# Side-chain chemistry at an antibody interface with YoeB

A surface that mixes helix and strand poses two chemical problems at once: a binder must cover exposed nonpolar side chains, and it must replace the water it strips from backbone and charged groups. Such a surface was the site studied here on YoeB, a bacterial endoribonuclease.

Target sequence: MKVQFASRGWEDYLAWQRDRQMLKRVNTLIEDIRRNGHQGIGKPEQLRGNWSGFWSRRIDQEHRLVYRIVDDTVQIAQCRYHYE

Starting antibody Fv: VH: QVQLQQSGPRLVRPSQTLSLTCAISGDSISSSSYYYSWIRQSPSRGLEWLGRTEVNIFGSNDYAVSVKSRITVNPDTSRNQFTLQLNSVTPEDTALYYCARESFWLEGLTLKFEAYWGQGTLVTVSS VL: QSALTQPASVSGSPGQSITISCTGTSSEIGRYLFINWYQQHPDKAPKVLLYEVSKRRSGVSSRFSGSKSGNTASLTISGLQAEDQADYHCSSIVIRGGLVFGGGTKLTVL

This is the structural model for those sequences.
């Protein structure tokens, strides 16, 4: 599965380059999504409302990875802070 | 075989709006998550990224701080093209303008990057 | 004005190696891994040579290599050839999803 980033997702991913521990957590979730889809670690949750079609994984108490899977591609919408 | 073909005026008067068009061939502008950017080049500033639009359901635009008050980048999916509008131009906006399509993806955890550039349009801002 | 500093020009003879530097801040270079190099021949658009510091785009010769130390990224061209004579630009892909370019370096092959 390919992994692509939306603008916010890319900006968040670049920001994590400054924090090796957090980058490792994010990469672990990305690998899990690539391997297992919507079933895996980080308490996968299907989102609703304005985020319909997206899923989240828990990075830690404060941060979430928001993504969807389309045409064998994981699209990262954001990976820092909580979604609204 | 993705190709970007630029068009637009080569002379613009100060205080007017600079408008350029970039047409995409060999692929649809709405296929996958691509970034469509404008970059300019001048002897005094070198290469300068101006901004981009993302054509998908994420629907975001990002603009360089130096021009963000004056710039708009718009996709036109029905014509398979995107445009630059830069308001209130001055002679300092004289440059060679490029459009580009950019892609970022991961294969495994290896980041990949690709960019296709248009041919360039020299725009002179002068009375 | 460019946010990344490159030498204005470098020169070398065929067969030699040269290095072009690209210096920024910790927030532009030092902490980021996504630093690109572009080659631009006269009257042509820039083309990506390297991305993510040292990764070569498909079809780019292994004579081109990249590295980063502290706040400085470097492009090294070994075995210089006449066709390597071009302008070379570095960039960093920064927060807000854009590119910040260096001022460019003119390489002359003597």
């Amino acid at each position: 599965m390919k992994v692509q980033f939306a603008s916010r997702g890319w900006e968040d991913y670049l920001a994590w380059q400054r924090d090796r521990q957090m980058l490792k957590r994010v990469n672990t979730l990305i690998e899990d999504i690539r391997r297992n889809g919507h079933q895996g670690i980080g308490k996968p949750e299907q989102l609703r409302g304005n985020w319909s079609g997206f899923w989240s994984r828990r990075i830690d108490q404060e941060h979430r990875l928001v993504y969807r899977i389309v045409d064998d591609t994981v699209q990262i919408a954001q990976c820092r802070y909580h979604y609204e | 075989q993705v190709q970007l073909q630029q068009s637009g005026p080569r002379l613009v008067r100060p205080s007017q709006t600079l408008s350029l068009t970039c047409a995409i061939s060999g692929d649809s502008i709405s296929s996958s998550s691509y970034y469509y950017s404008w970059i300019r080049q001048s002897p005094s500033r070198g290469l300068e990224w101006l901004g981009r639009t993302e054509v998908n359901i994420f629907g975001s635009n990002d603009y360089a701080v130096s021009v963000k008050s004056r710039i708009t980048v718009n996709p036109d999916t029905s014509r398979n093209q995107f445009t630059l509008q830069l308001n209130s131009v001055t002679p300092e906006d004289t440059a060679l303008y490029y459009c580009a399509r950019e892609s970022f993806w991961l294969e495994g955890l290896t980041l990949k990057f690709e960019a296709y550039w248009g041919q360039g349009t020299l725009v002179t801002v002068s009375s | 004005q460019s946010a990344l500093t490159q030498p204005a020009s470098v020169s070398g003879s065929p067969g030699q190696s040269i290095t072009i530097s690209c210096t920024g801040t910790s927030s532009e270079i030092g902490r980021y891994l996504f630093i690109n190099w572009y080659q631009q021949h006269p009257d042509k658009a820039p083309k990506v040579l390297l991305y993510e510091v040292s990764k070569r785009r498909s079809g780019v010769s292994s004579r081109f290599s990249g590295s980063k130390s502290g706040n400085t990224a470097s492009l090294t061209i070994s075995g210089l050839q006449a066709e390597d004579q071009a302008d070379y630009h570095c960039s960093s892909i920064v927060i807000r999803g854009g590119l910040v370019f260096g001022g460019g370096t003119k390489l002359t092959v003597l």

Every structure and binding change described here was predicted by computation, and none was observed experimentally. Numbering runs sequentially along each chain. Binder residues are marked VH or VL, and unmarked residues belong to YoeB. Each mutant was made from, and compared with, the best design so far, called the working design.

## CDR-H3 and the loops around the target helices

The first mutant combined VH F104→W, at a ring resting on target W10, with VH G108→R, at a glycine grazing E31 and R34. In this binder, the pair was predicted to reduce binding. No reliable pose emerged, so crowding by either larger side chain remained a conjecture.

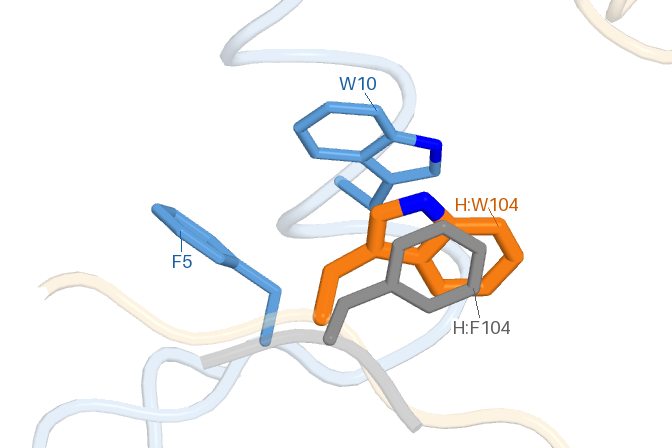
VH F104→W near target F5 and W10, with the old side chain gray, the new one orange and target residues blue. Throughout, dashed lines are the polar contacts of just the one model drawn; the text follows the consensus of the predictions, so the two can differ.

VH G108→R was next joined by VH L111→Y and VL R31→Q; the leucine had lain against W10, and the arginine had brushed R18. Introducing these mutations lowered the computed affinity and left the pose uncertain. The shared loss of glycine may have strained CDR-H3, although it was never tested alone.

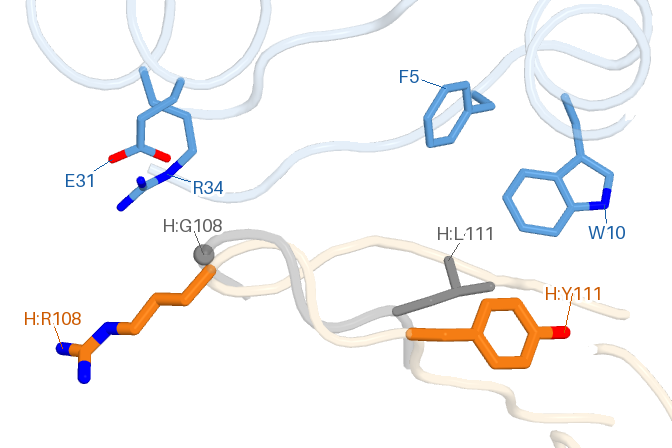
VH L111→Y and VH G108→R with target F5, W10, E31 and R34.

VH R52→H replaced a hydrogen-bond partner of S7. It came with VL R96→H, at a residue just reaching E11, and VL G97→I, at one without steady contact. Carrying all three, the binder was predicted to be far weaker than the working design. The complex could not be modelled confidently, but histidine was plausibly too short to reproduce arginine's polar contacts.

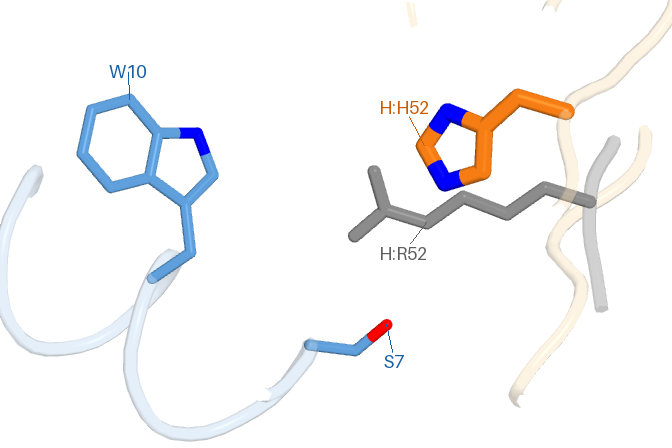
VH R52→H with target S7 and W10.

VL I93→M altered a side chain packed against W10 and L14, alongside VL L33→T, on the fringe of Q17, and VL G97→N, away from the target. Had the binder taken these on, the expected result would have been essentially no change in binding. Methionine covered the same residues and the other positions stayed peripheral, suggesting an even exchange of nonpolar groups. The starting design was retained.

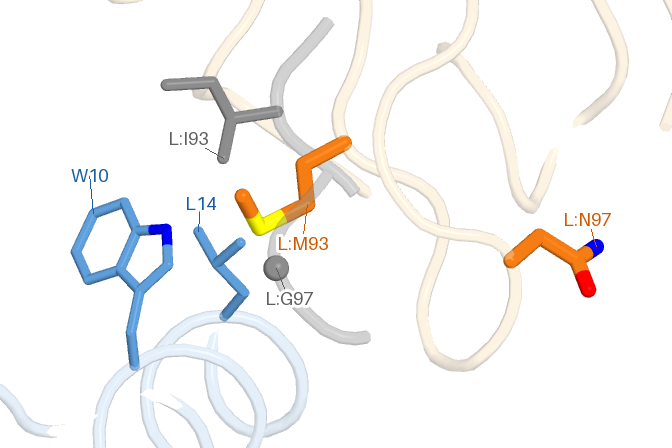
VL I93→M and VL G97→N with target W10 and L14.

VL Y32→Q removed a ring lying against Q17, while VH G108→Y and VL R96→N changed marginal neighbours of E31 and R34, and of E11, respectively. In this binder, the combination reduced predicted binding. Without a dependable pose, lost aromatic packing could not be distinguished from the cost of again replacing the glycine.

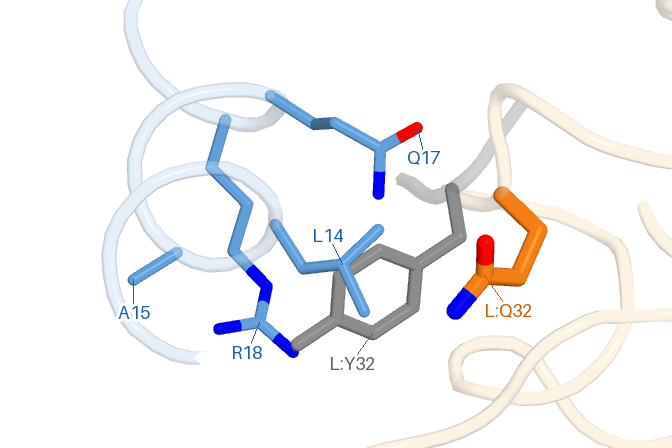
VL Y32→Q with target L14, A15, Q17 and R18.

## The N-terminal strand and its neighbouring helix

VH S103→T changed a residue with no lasting contact, and VH W105→V one that only skimmed V3 and Q4. Introducing the pair raised the predicted affinity, and this mutant became the working design. The new residues lightly touched K2 and M1, respectively. The pose shifted, bringing VH Y34 onto K2, VH Y35 onto Q4 and VH F58 onto F5, while VH L106 lost its backbone hydrogen bond with V3. The benefit probably lay in this repositioning.

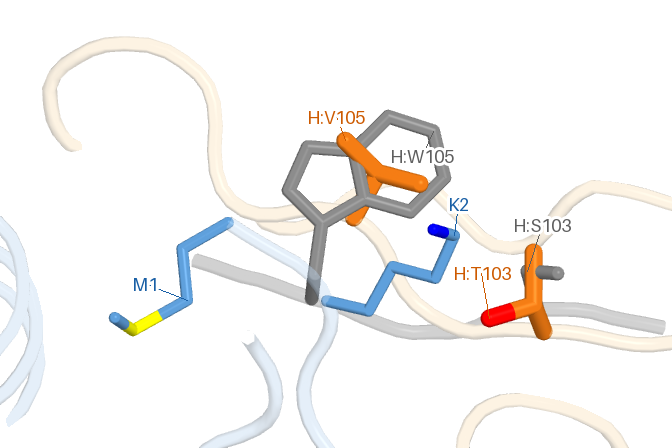
VH W105→V and VH S103→T with target M1 and K2, the old binder superimposed on the new pose.

VH V105→Y then altered the slight contact with M1, and VL R31→Y replaced an arginine now pressed against the like-charged R18. Carrying both, the binder was expected to be much weaker than the working design. The tyrosines packed against Q4 and R18, but the pose moved and the recently gained packing by VH Y34, VH Y35 and VH F58 disappeared. That loss may have outweighed both the relief of repulsion and new hydrogen bonds to the A6 and S7 backbone.

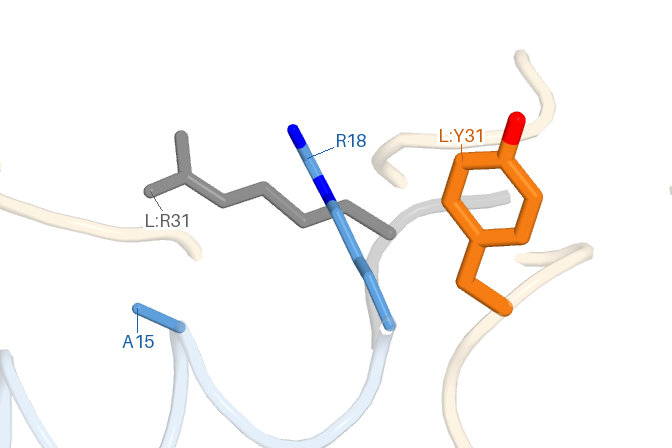
VL R31→Y with target A15 and R18.

VL R31→Y recurred with VH Y35→F and VH I57→P. VH Y35 had touched Q4 and hydrogen-bonded to the F5 backbone, and VH I57 had rested on Q4 and Q75. Had the binder adopted this set, the predicted result would have been a large loss of binding. No credible pose was obtained; the missing hydroxyl or a stiffened CDR-H2 might have been poorly tolerated in this particular background.

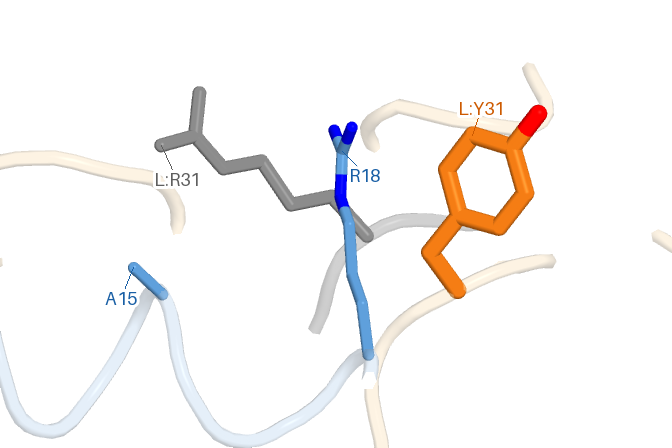
VL R31→Y beside target A15 and R18.

VL I93→Y placed a ring where isoleucine touched W10, accompanied by VH Y36→W and VH F113→Y, both without steady target contact. In this binder, the mutations boosted modelled binding and were carried forward. VL Y93 spanned W10 and L14, and VH S32 and VH Y34 gained hydrogen bonds to Q75 and K2. A broad ring may have covered the helix better than isoleucine or methionine, although the VH mutations, still out of contact, could have acted indirectly.

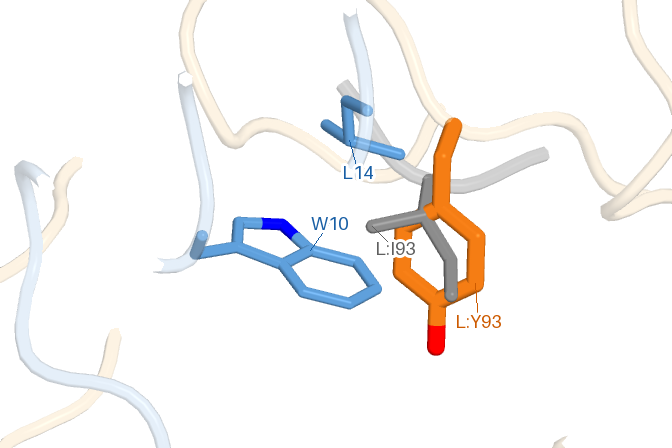
VL I93→Y with target W10 and L14.

## The heavy-chain loops and the target sheet

The set VH Y35→F, VH I57→P and VL R31→Y was then applied to this working design. Here VH Y35 still engaged Q4 and F5, VH I57 touched Q4, F5, A6 and Q75, and VL R31 lay against R18. Introducing the set now raised the computed affinity, and it was kept. In a shifted pose, VH F35 covered A6 and S7, VH P57 grazed R68, VL Y31 stayed on R18 and VH R52 hydrogen-bonded to S7. Identical mutations had thus given opposite predictions, perhaps because the intervening changes supported a different seating of the loops.

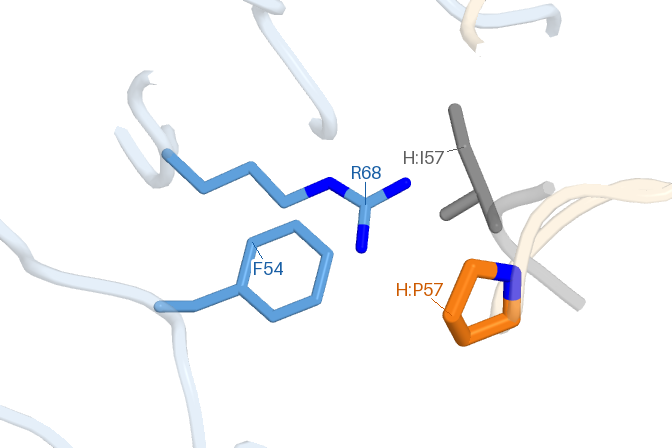
VH I57→P with target F54 and R68, the old binder superimposed on the new pose.

VH F35→S removed the ring from A6 and S7, and VH P57→I reverted the proline near R68. Carrying these, the binder was predicted to be about as strong as the working design, which stood. Neither new residue held a steady contact, but VH E54 gained a hydrogen bond to S7 that may have offset the lost packing.

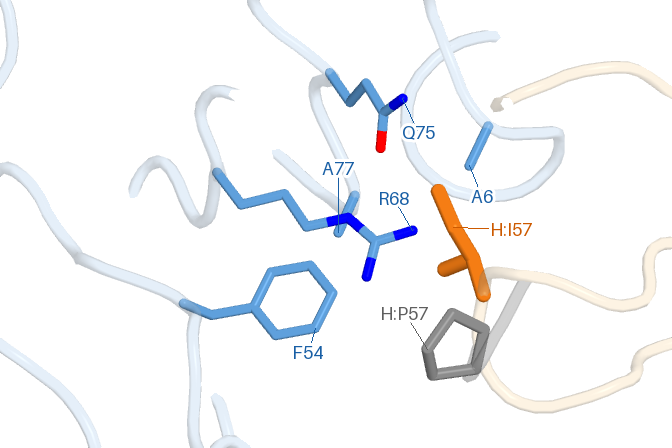
VH P57→I with target A6, F54, R68, Q75 and A77.

VH F104→D and VH L106→Y changed residues whose backbones paired with those of F5 and V3. The phenylalanine also leaned on W10, and the leucine sat among V3, F5, Y13 and I30. Had the binder accepted both, a severe loss of binding would have been expected. No trustworthy pose remained. Aspartate probably suited the nonpolar surroundings badly, and tyrosine may have overfilled the leucine's pocket, but their effects were not separated.

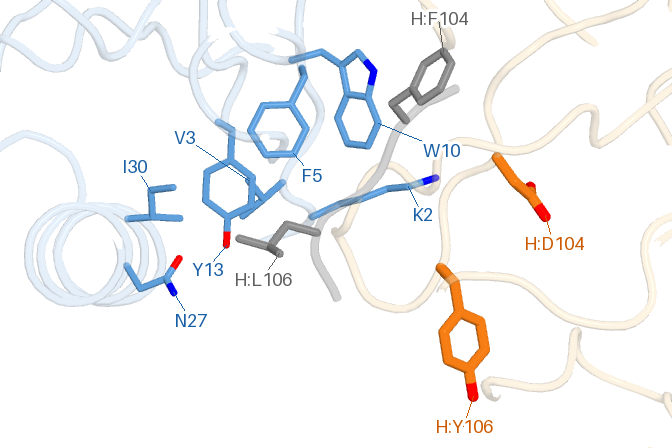
VH L106→Y and VH F104→D, superimposed on the earlier pose, with target K2, V3, F5, W10, Y13, N27 and I30.

VH F35→V, VH F58→M and VL Y31→Q each removed a ring: the first from A6 and S7, the second from N50, W51 and F54, and the third from R18. In this binder, they did not appreciably alter predicted binding and were not retained. Methionine packed against W51, F54 and A77, apparently an adequate nonpolar substitute. Valine and glutamine made only glancing contacts, while VH E54 gained contacts with A6 and S7.

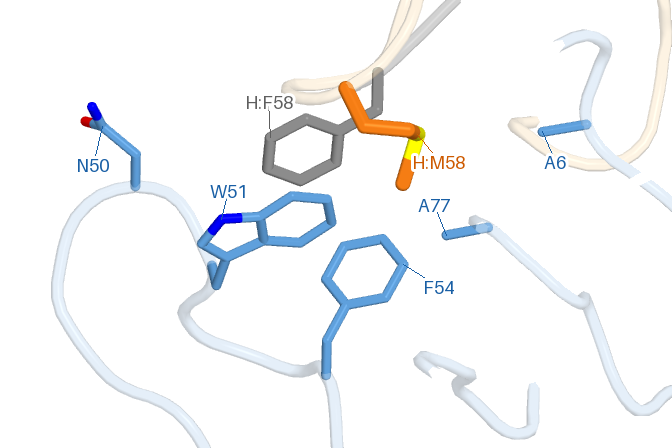
VH F58→M with target A6, N50, W51, F54 and A77.

## CDR-L3 and the rim of the site

VL Y93→N replaced a residue that covered W10, E11 and L14 and hydrogen-bonded to E11. With it came VL R96→Y, where the backbone bonded to E11, and VH L109→Y, against N27. Introducing the three sharply lowered the modelled affinity. Asparagine kept E11 and L14 but left W10, and VH F104 lost its backbone bond with F5. These losses seemingly outweighed the new contacts of VL Y96 with E11, D12 and A15; VH Y109 remained on N27.

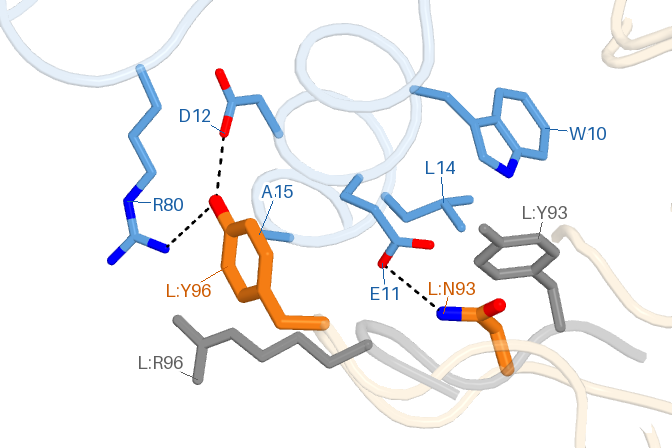
VL Y93→N and VL R96→Y with target W10, E11, D12, L14, A15 and R80.

VH S33→V altered a contact with Q4, VH V105→Y a loose approach to V3, Q4 and F5, and VL L99→W a residue clear of the target. Carrying them, the binder was predicted to be stronger than the working design, which it replaced. VH V33 packed against Q4, A6 and Q75 and bonded to Q4 through its backbone. VH Y105 and VH S32 also engaged Q4, while VL W99 made no steady contact. Enclosing Q4 was a plausible source of the gain, although VH V105→Y had earlier belonged to an unfavorable pair and no single mutation could be credited.

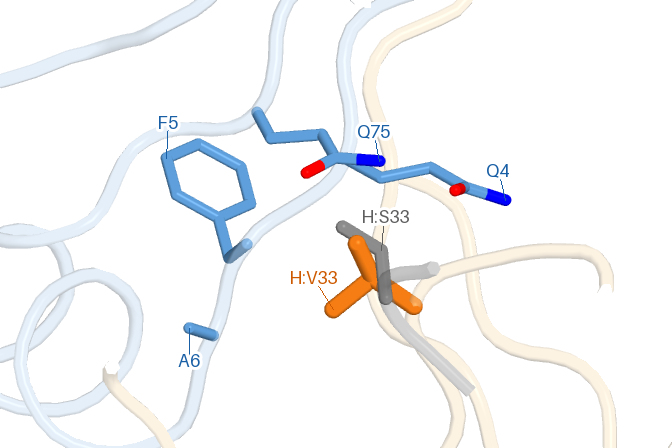
VH S33→V with target Q4, F5, A6 and Q75.

VL Y31→D put an acid where tyrosine lay on R18, and VH W36→Y reverted a residue outside the interface. Had the binder taken on both, predicted binding would have been about the same, so the working design stayed. Aspartate touched R18 without an evident salt bridge, VH Y36 remained out of contact, and VL Y32 lost L14. Charge pairing seemed to offer little here.

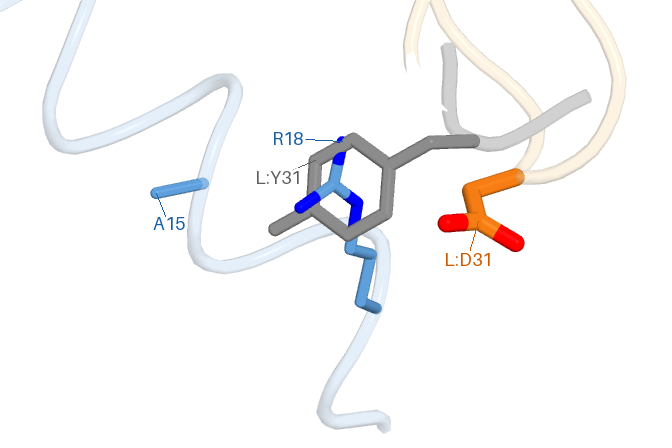
VL Y31→D with target A15 and R18.

VH N56→D changed a faint neighbour of A6 and R68, and VL L33→N a residue by then out of contact. In this binder, the pair left computed binding essentially unaltered and was not adopted. Neither new residue engaged the target steadily, and a hydrogen bond to S7 passed from VH E54 to VH R52, suggesting an even trade.

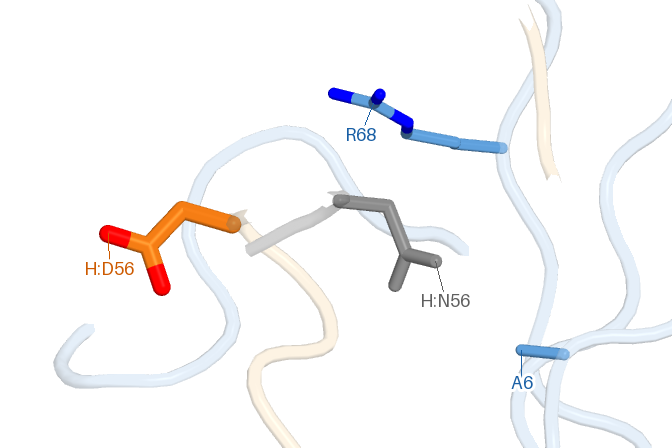
VH N56→D with target A6 and R68.

## The interface as a whole

The best design was the mutant that added VH S33→V, VH V105→Y and VL L99→W. It inherited VH Y35→F, VH Y36→W, VH I57→P, VH S103→T, VH F113→Y, VL R31→Y and VL I93→Y. Its interface was modelled confidently, and it was predicted to bind far better than the starting design.

Final sequence: VH: QVQLQQSGPRLVRPSQTLSLTCAISGDSISSSVYFWSWIRQSPSRGLEWLGRTEVNPFGSNDYAVSVKSRITVNPDTSRNQFTLQLNSVTPEDTALYYCARETFYLEGLTLKYEAYWGQGTLVTVSS VL: QSALTQPASVSGSPGQSITISCTGTSSEIGYYLFINWYQQHPDKAPKVLLYEVSKRRSGVSSRFSGSKSGNTASLTISGLQAEDQADYHCSSYVIRGGWVFGGGTKLTVL

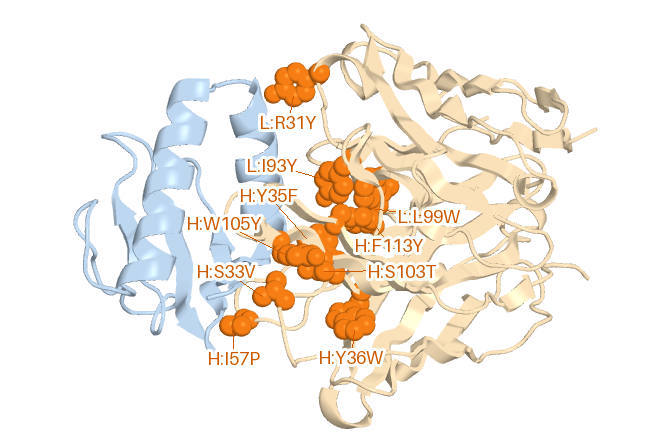
The final complex, with YoeB pale blue, the binder pale orange and side chains that differ from the start as orange spheres.

The predictions favored a CDR-H3 whose backbone paired with target V3 and F5, with phenylalanine at VH 104 against W10 and leucine at VH 106 in the adjoining nonpolar pocket. They favored further covering W10 with VH L111, VL F34 and a tyrosine at VL 93 that also reached L14 and E11. Around Q4, the preferred combination was a small branched residue at VH 33 and an aromatic one at VH 105. VH R52 formed a salt bridge with E11, VH E54 and VH S60 hydrogen-bonded to S7, and either phenylalanine or methionine at VH 58 served the W51 and F54 patch.

VH 35, VH 57 and VL 31 tolerated varied side chains in the later designs. The predictions disfavored combinations that replaced VH G108, shortened VH R52 or VL Y93, or put charge or extra bulk at VH 104 and VH 106. Because mutations always came in groups, and one group reversed its effect between backgrounds, these preferences applied to side chains in the context of their surrounding loops.